Researcher: The site on this lipocalin-like domain-containing protein mixes acidic and basic side chains with prolines and small hydrophobic patches, spread over strands and loops. A nanobody has to cover that surface while compensating the charges it takes out of water.

The target sequence is MTMDTLEGIWRLVESQAWDEHDRPLPAPYGAHPIGTLVLTQGRMLAALCNGDNDRADGSPRAYSSYGGVYRFREPTLEVIVDLASDRSRIGSTQVREVVLMDERRILLRPPRRQYGSAIQRRELLWERAWTPGTP

The starting nanobody is EVQLVESGGGLVQAGGSLRLSCAASGFTIRNSLLDWYRQAPGKQRVVVASIFSSDIREYSNSVKGRFTISRDNAKNTVYLQMNSLKPEDTAVYYCAAHRIRGRRRRSDRYWGQGTQVTVSS

Modeller: All the structures and binding outcomes here come from computation, and none from measurement. Residues are numbered sequentially along each chain, without an antibody numbering scheme, and every swap is in the binder.

Researcher: What does F52V do in CDR2?

Modeller: It is predicted to weaken binding. The F52 ring rests against target P110 and P111, whereas the valine variant has no reliable placement. A short, branched side chain probably cannot replace that ring. The starting design remains the baseline.

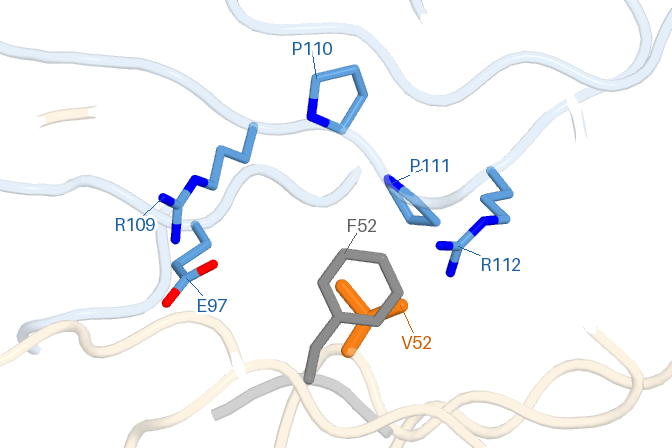
F52V is shown near target E97, P110 and P111, with the old side chain gray, the new one orange and target residues blue. Each close-up shows one of several predicted models, with close polar atoms joined by dashes; a bond that most other predictions lack is treated as absent in the text.

Researcher: And F52Y?

Modeller: Computed binding goes up sharply, and this becomes the baseline. The ring trades the target prolines for packing against target E97. Tyrosine's hydroxyl may suit this polar neighbourhood while preserving a broad, flat face. The gain comes despite binder H98 losing its hydrogen bond to target R121, and binder I100 losing contact with target L107.

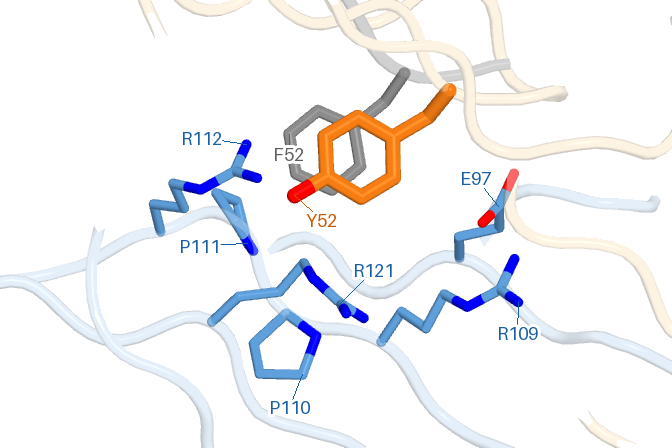
F52Y is shown with target E97, R109, P110 and P111.

Researcher: What about I56Y, also in CDR2?

Modeller: It is predicted to strengthen binding and is carried forward. I56 touches target V95, while Y56 lies against target P111. Aromatic faces often pair well with proline rings, which may explain the gain.

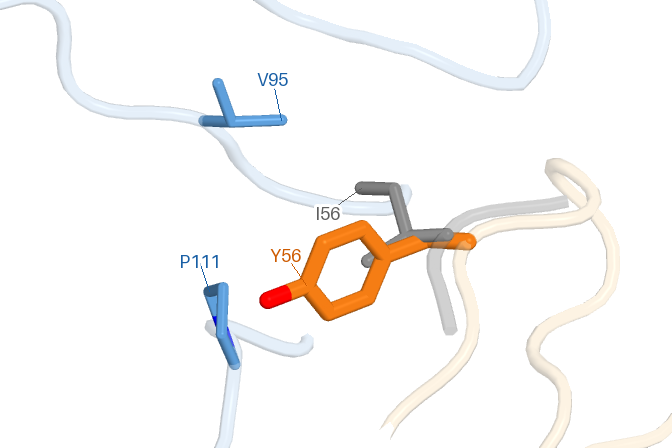
I56Y is shown with target V95 and P111.

Researcher: Does S53R in the same loop matter?

Modeller: Computed binding stays about level, so serine remains. Arginine keeps the backbone hydrogen bond to target E97 but loses serine's side-chain bond to it. In return it forms a salt bridge with target E74 and leans on target P75 and E97, apparently an even exchange.

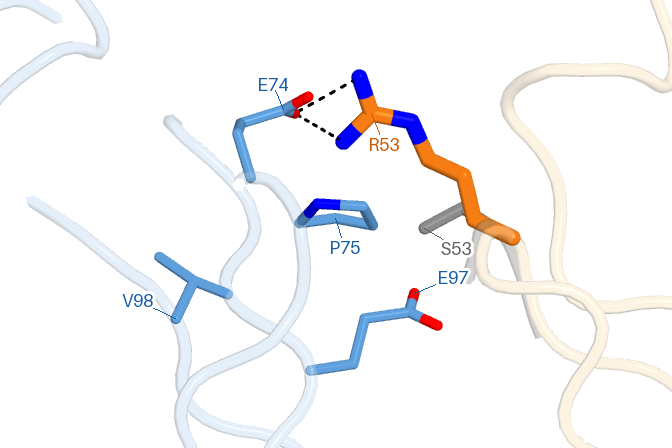
S53R is shown with target E74, P75 and E97.

Researcher: How does Y52R fare?

Modeller: Computed binding goes down, and tyrosine stays. In this baseline Y52 sits against target E97 and R109. Arginine gains a salt bridge to that glutamate and a hydrogen bond to the backbone of target P110, but brings positive charge near target R109 and R112. Repulsion plausibly outweighs the new bonds.

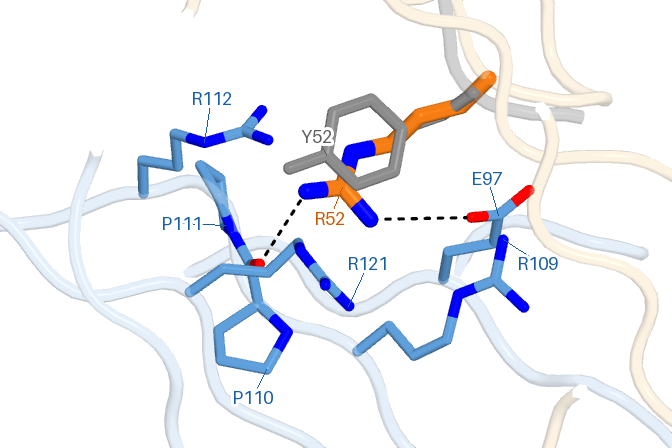
Y52R is shown with target E97, R109, P110 and R112.

Researcher: In CDR3, what does R106S do?

Modeller: Predicted binding is essentially unchanged, and the swap is not kept. R106 makes a salt bridge with target E14 and a hydrogen bond to target Q16, while serine makes no lasting contact. Those polar links seem to add little, perhaps because water serves equally well.

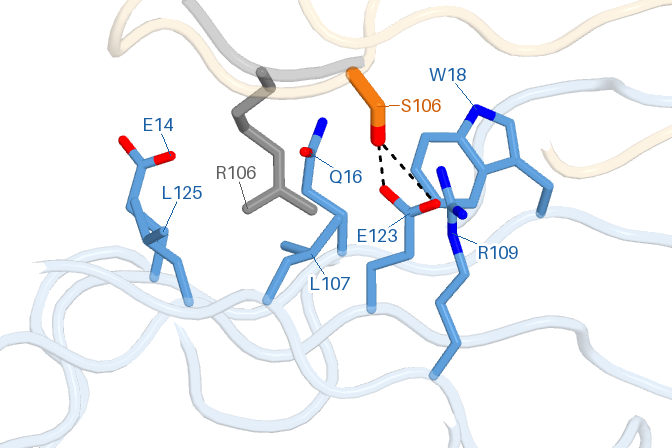
R106S is shown with target E14, Q16 and L125.

Researcher: And N31I in CDR1?

Modeller: It is predicted to weaken binding, so asparagine stays. Neither residue has a steady hold on the target, and the contacts do not explain the loss.

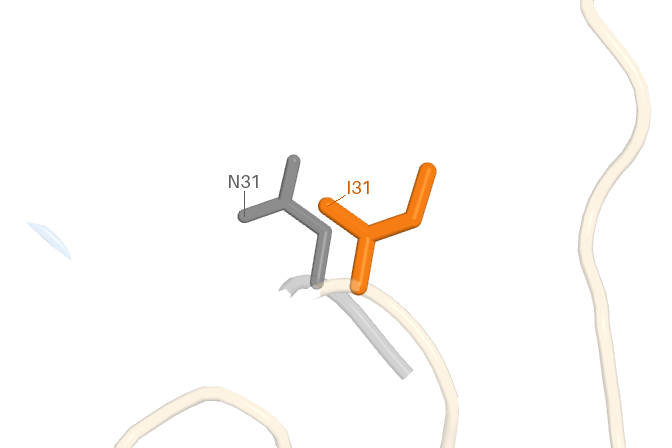
N31I is shown with no target residue near enough to draw.

Researcher: What happens with Y52I/R106K, spanning CDR2 and CDR3?

Modeller: Computed binding falls steeply, and the baseline stands. The variant has no dependable bound arrangement to inspect. Losing the tyrosine against target E97 and R109 is a plausible cause, since binder position 106 tolerates serine, but this pair does not separate the effects.

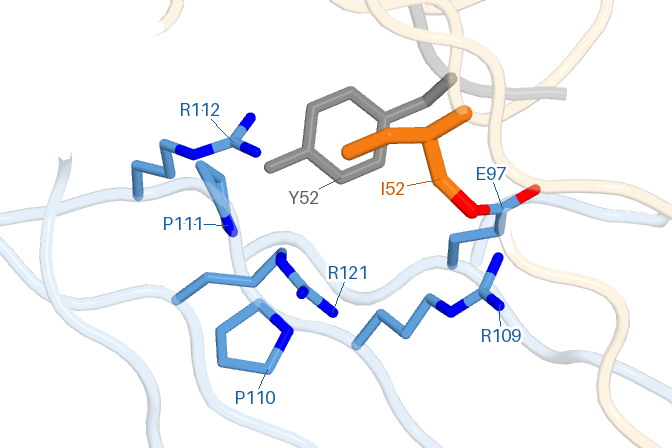
Y52I is shown with target E97, R109 and P111.

Researcher: What about N31L/S50I, in CDR1 and CDR2?

Modeller: The pair is predicted to weaken binding greatly and is dropped. Binder S50 hydrogen-bonds to target R112, which isoleucine's bulkier, nonpolar side chain cannot do. However, the variant cannot be placed with confidence, and binder position 31 is sensitive too, so either swap could be responsible.

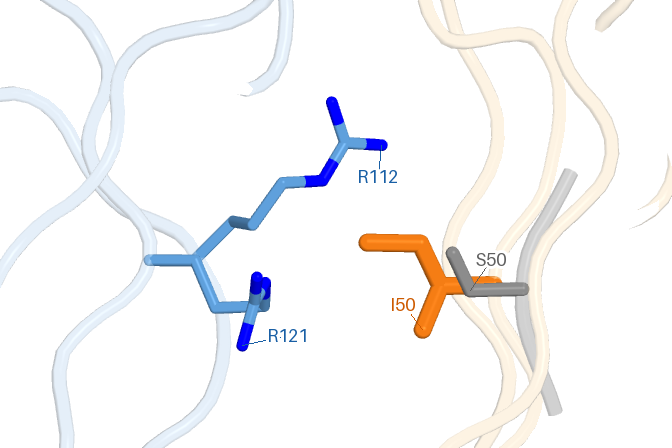
S50I is shown with target R112 and R121.

Researcher: And Y52L alone?

Modeller: Computed binding drops a long way, so Y52 stays. Leucine still meets target E97 but loses target R109. Taken together, the variants here suggest that hydrophobic bulk is insufficient, and that a flat ring with a polar, uncharged tip fits best.

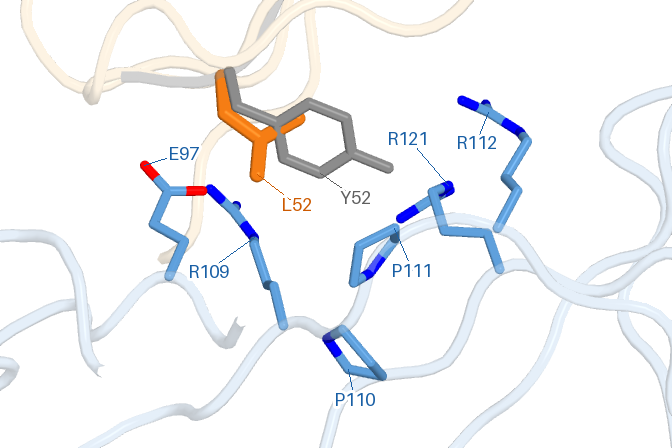
Y52L is shown with target E97 and R109.

Researcher: What does I100L do in CDR3?

Modeller: It leaves predicted binding much the same, and isoleucine is retained. I100 covers target V99 and M101, while leucine keeps only the valine contact. This hydrophobic strand patch seems to accept either shape.

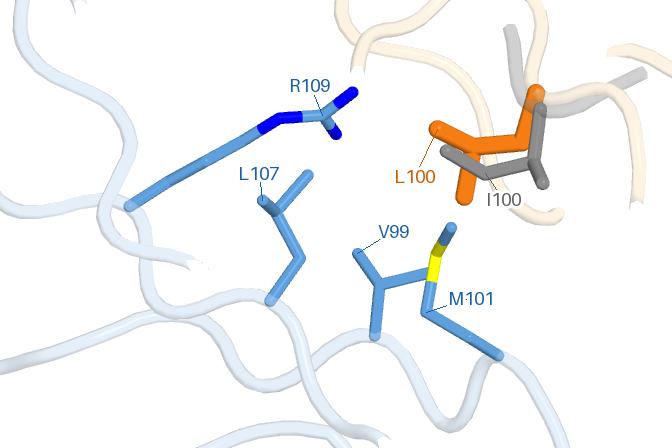
I100L is shown with target V99, M101 and L107.

Researcher: And R109N, further along the binder's CDR3?

Modeller: Computed binding holds steady, so the baseline does too. A salt bridge to target D22 becomes a hydrogen bond, while the positive charge near target R121 disappears. Reduced attraction and reduced repulsion may cancel.

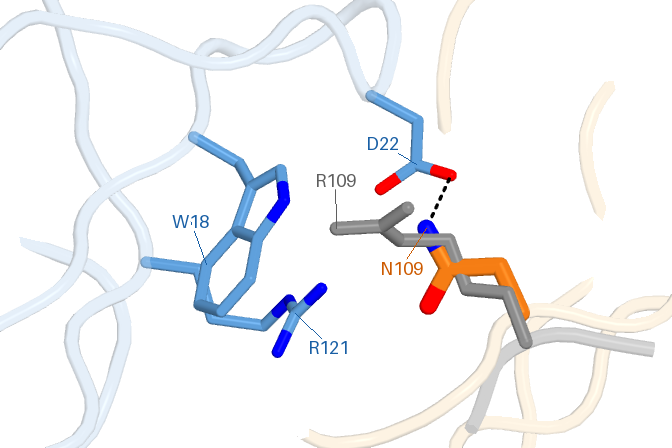
Binder R109N is shown with target W18, D22 and R121.

Researcher: How does the CDR3 pair H98R/R105H fare?

Modeller: It is predicted to strengthen binding, and both swaps join the baseline. H98 only grazes the target, whereas R98 lies against target W18 and forms a salt bridge with target D22, though close to the positive target R121. Binder position 105 loses a faint contact with target M101. Elsewhere, target R121 gains a salt bridge from binder D35 and a hydrogen bond from binder S50. This wider polar network may help, but neither swap can be credited alone.

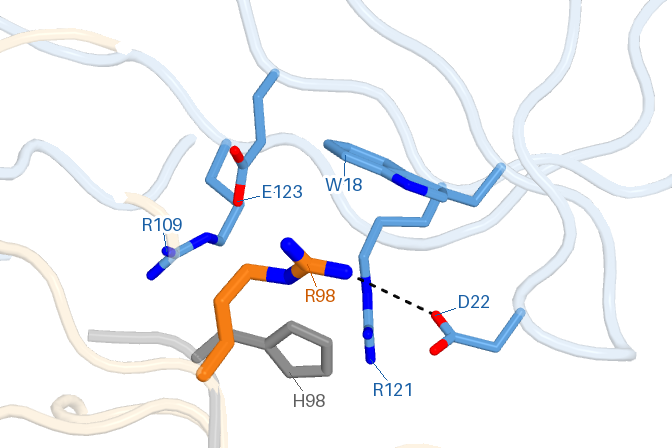
H98R is shown with target W18, D22 and R121.

Researcher: Back in CDR2, what about S54N?

Modeller: Predicted binding hardly moves, and serine stays. Asparagine keeps the contact with target P75, reaches target E97 and hydrogen-bonds to target T76. Meanwhile binder I100 loses target V99, which may offset those additions.

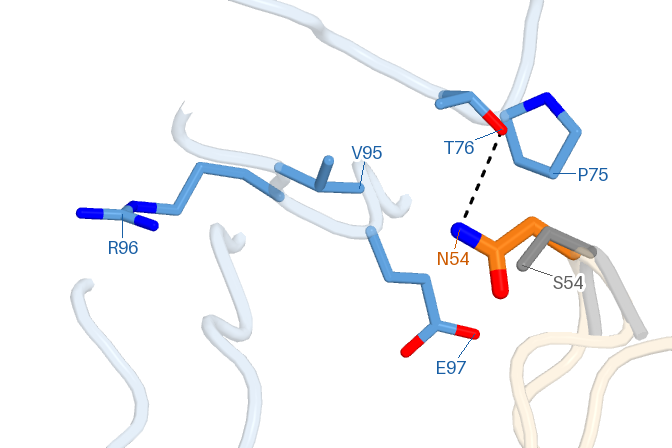
S54N is shown with target P75, T76 and E97.

Researcher: What does R104H do in CDR3?

Modeller: Computed binding is about the same, and the swap is left out. Arginine merely brushes target R105, and histidine brushes target M101 and R105. Such marginal contacts probably contribute little either way.

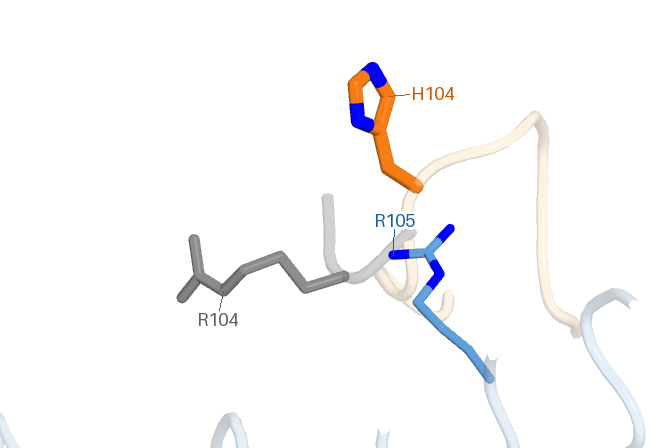
R104H is shown near target R105, with the old binder laid onto the new pose.

Researcher: And Y56G in CDR2?

Modeller: It is predicted to weaken binding severely, so tyrosine remains. Glycine gives up the contact with target P111. Packing also disappears between binder L33 and target R109, binder S54 and target P75, and binder E58 and target R112. The ring may steady the surrounding interface, and glycine's flexibility could loosen the loop further.

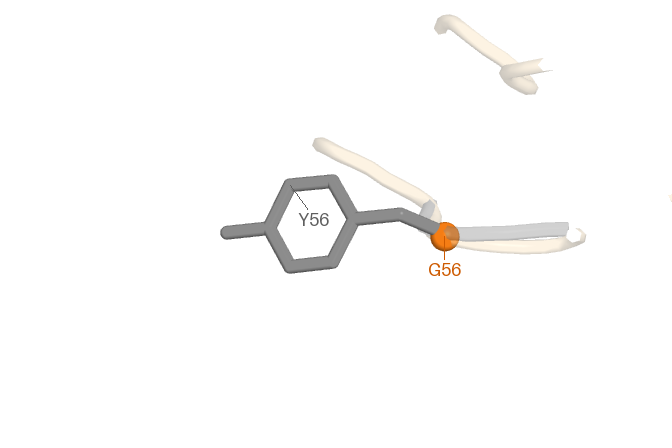
Y56G is shown with the old binder laid onto the new pose and no target residue near enough to draw.

Researcher: What about reversing a CDR3 charge with R98E?

Modeller: Computed binding is roughly unchanged, and R98 stays. Glutamate exchanges the contacts with target W18 and D22 for salt bridges to target R109 and R121, but sits near the negative target E123. Binder D35 and S50 lose their bonds to target R121, and binder L33 loses target R109. Either charge seems to find both partners and penalties here.

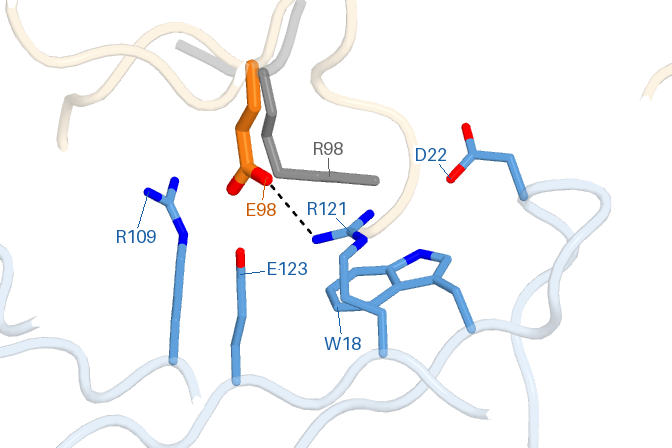
R98E is shown with target W18, D22, R109, R121 and E123.

Researcher: And R106L in that loop?

Modeller: Computed binding goes up, and leucine is kept. In this baseline R106 no longer has a stable target contact, while leucine settles against target E14, Q16 and L125. Binder R103 also gains a salt bridge with target D102, and binder S107 a hydrogen bond to target E123. Since serine makes no difference in an earlier baseline, the benefit probably comes from nonpolar packing that seats the loop, more than from removing a charge.

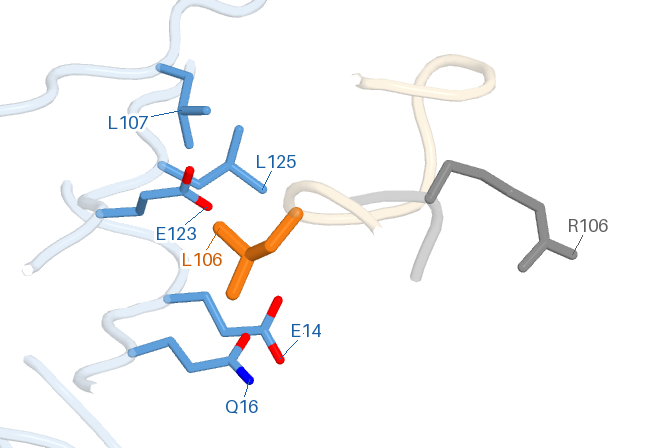
R106L is shown with target E14, Q16 and L125, with the old binder laid onto the new pose.

Researcher: Which design comes out best overall?

Modeller: The one carrying F52Y/I56Y/H98R/R105H/R106L. It is predicted to bind far more strongly than the start, with a confidently modelled interface.

Its sequence is EVQLVESGGGLVQAGGSLRLSCAASGFTIRNSLLDWYRQAPGKQRVVVASIYSSDYREYSNSVKGRFTISRDNAKNTVYLQMNSLKPEDTAVYYCAARRIRGRRHLSDRYWGQGTQVTVSS

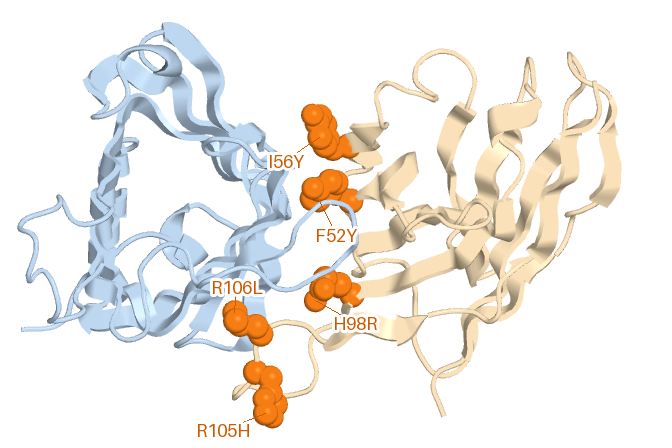
The whole final complex is shown with the target pale blue, the binder pale orange and side chains that differ from the start as orange spheres.

Researcher: So what does this target want from a binder?

Modeller: The predictions favor tyrosines in CDR2, with Y52 against target E97 and Y56 against target P111. In CDR3 they favor leucine at 106 by target L125, and accept isoleucine or leucine at 100 by target V99. Binder R98 and H105 are favored as a pair, although position 98 also tolerates glutamate.

Around these, binder D35, S50 and E58 offer acidic or hydroxyl partners to target R112, and binder S53 bonds to target E97. The framework meets the target's E20 to R23 loop, though no variant probes that contact.

The predictions argue against aliphatic or positive residues at binder position 52, glycine at 56, isoleucine at 31, and N31L/S50I together. On this surface of mixed charges, an added salt bridge does not by itself promise stronger computed binding, so check which like charges lie nearby and what packing is given up.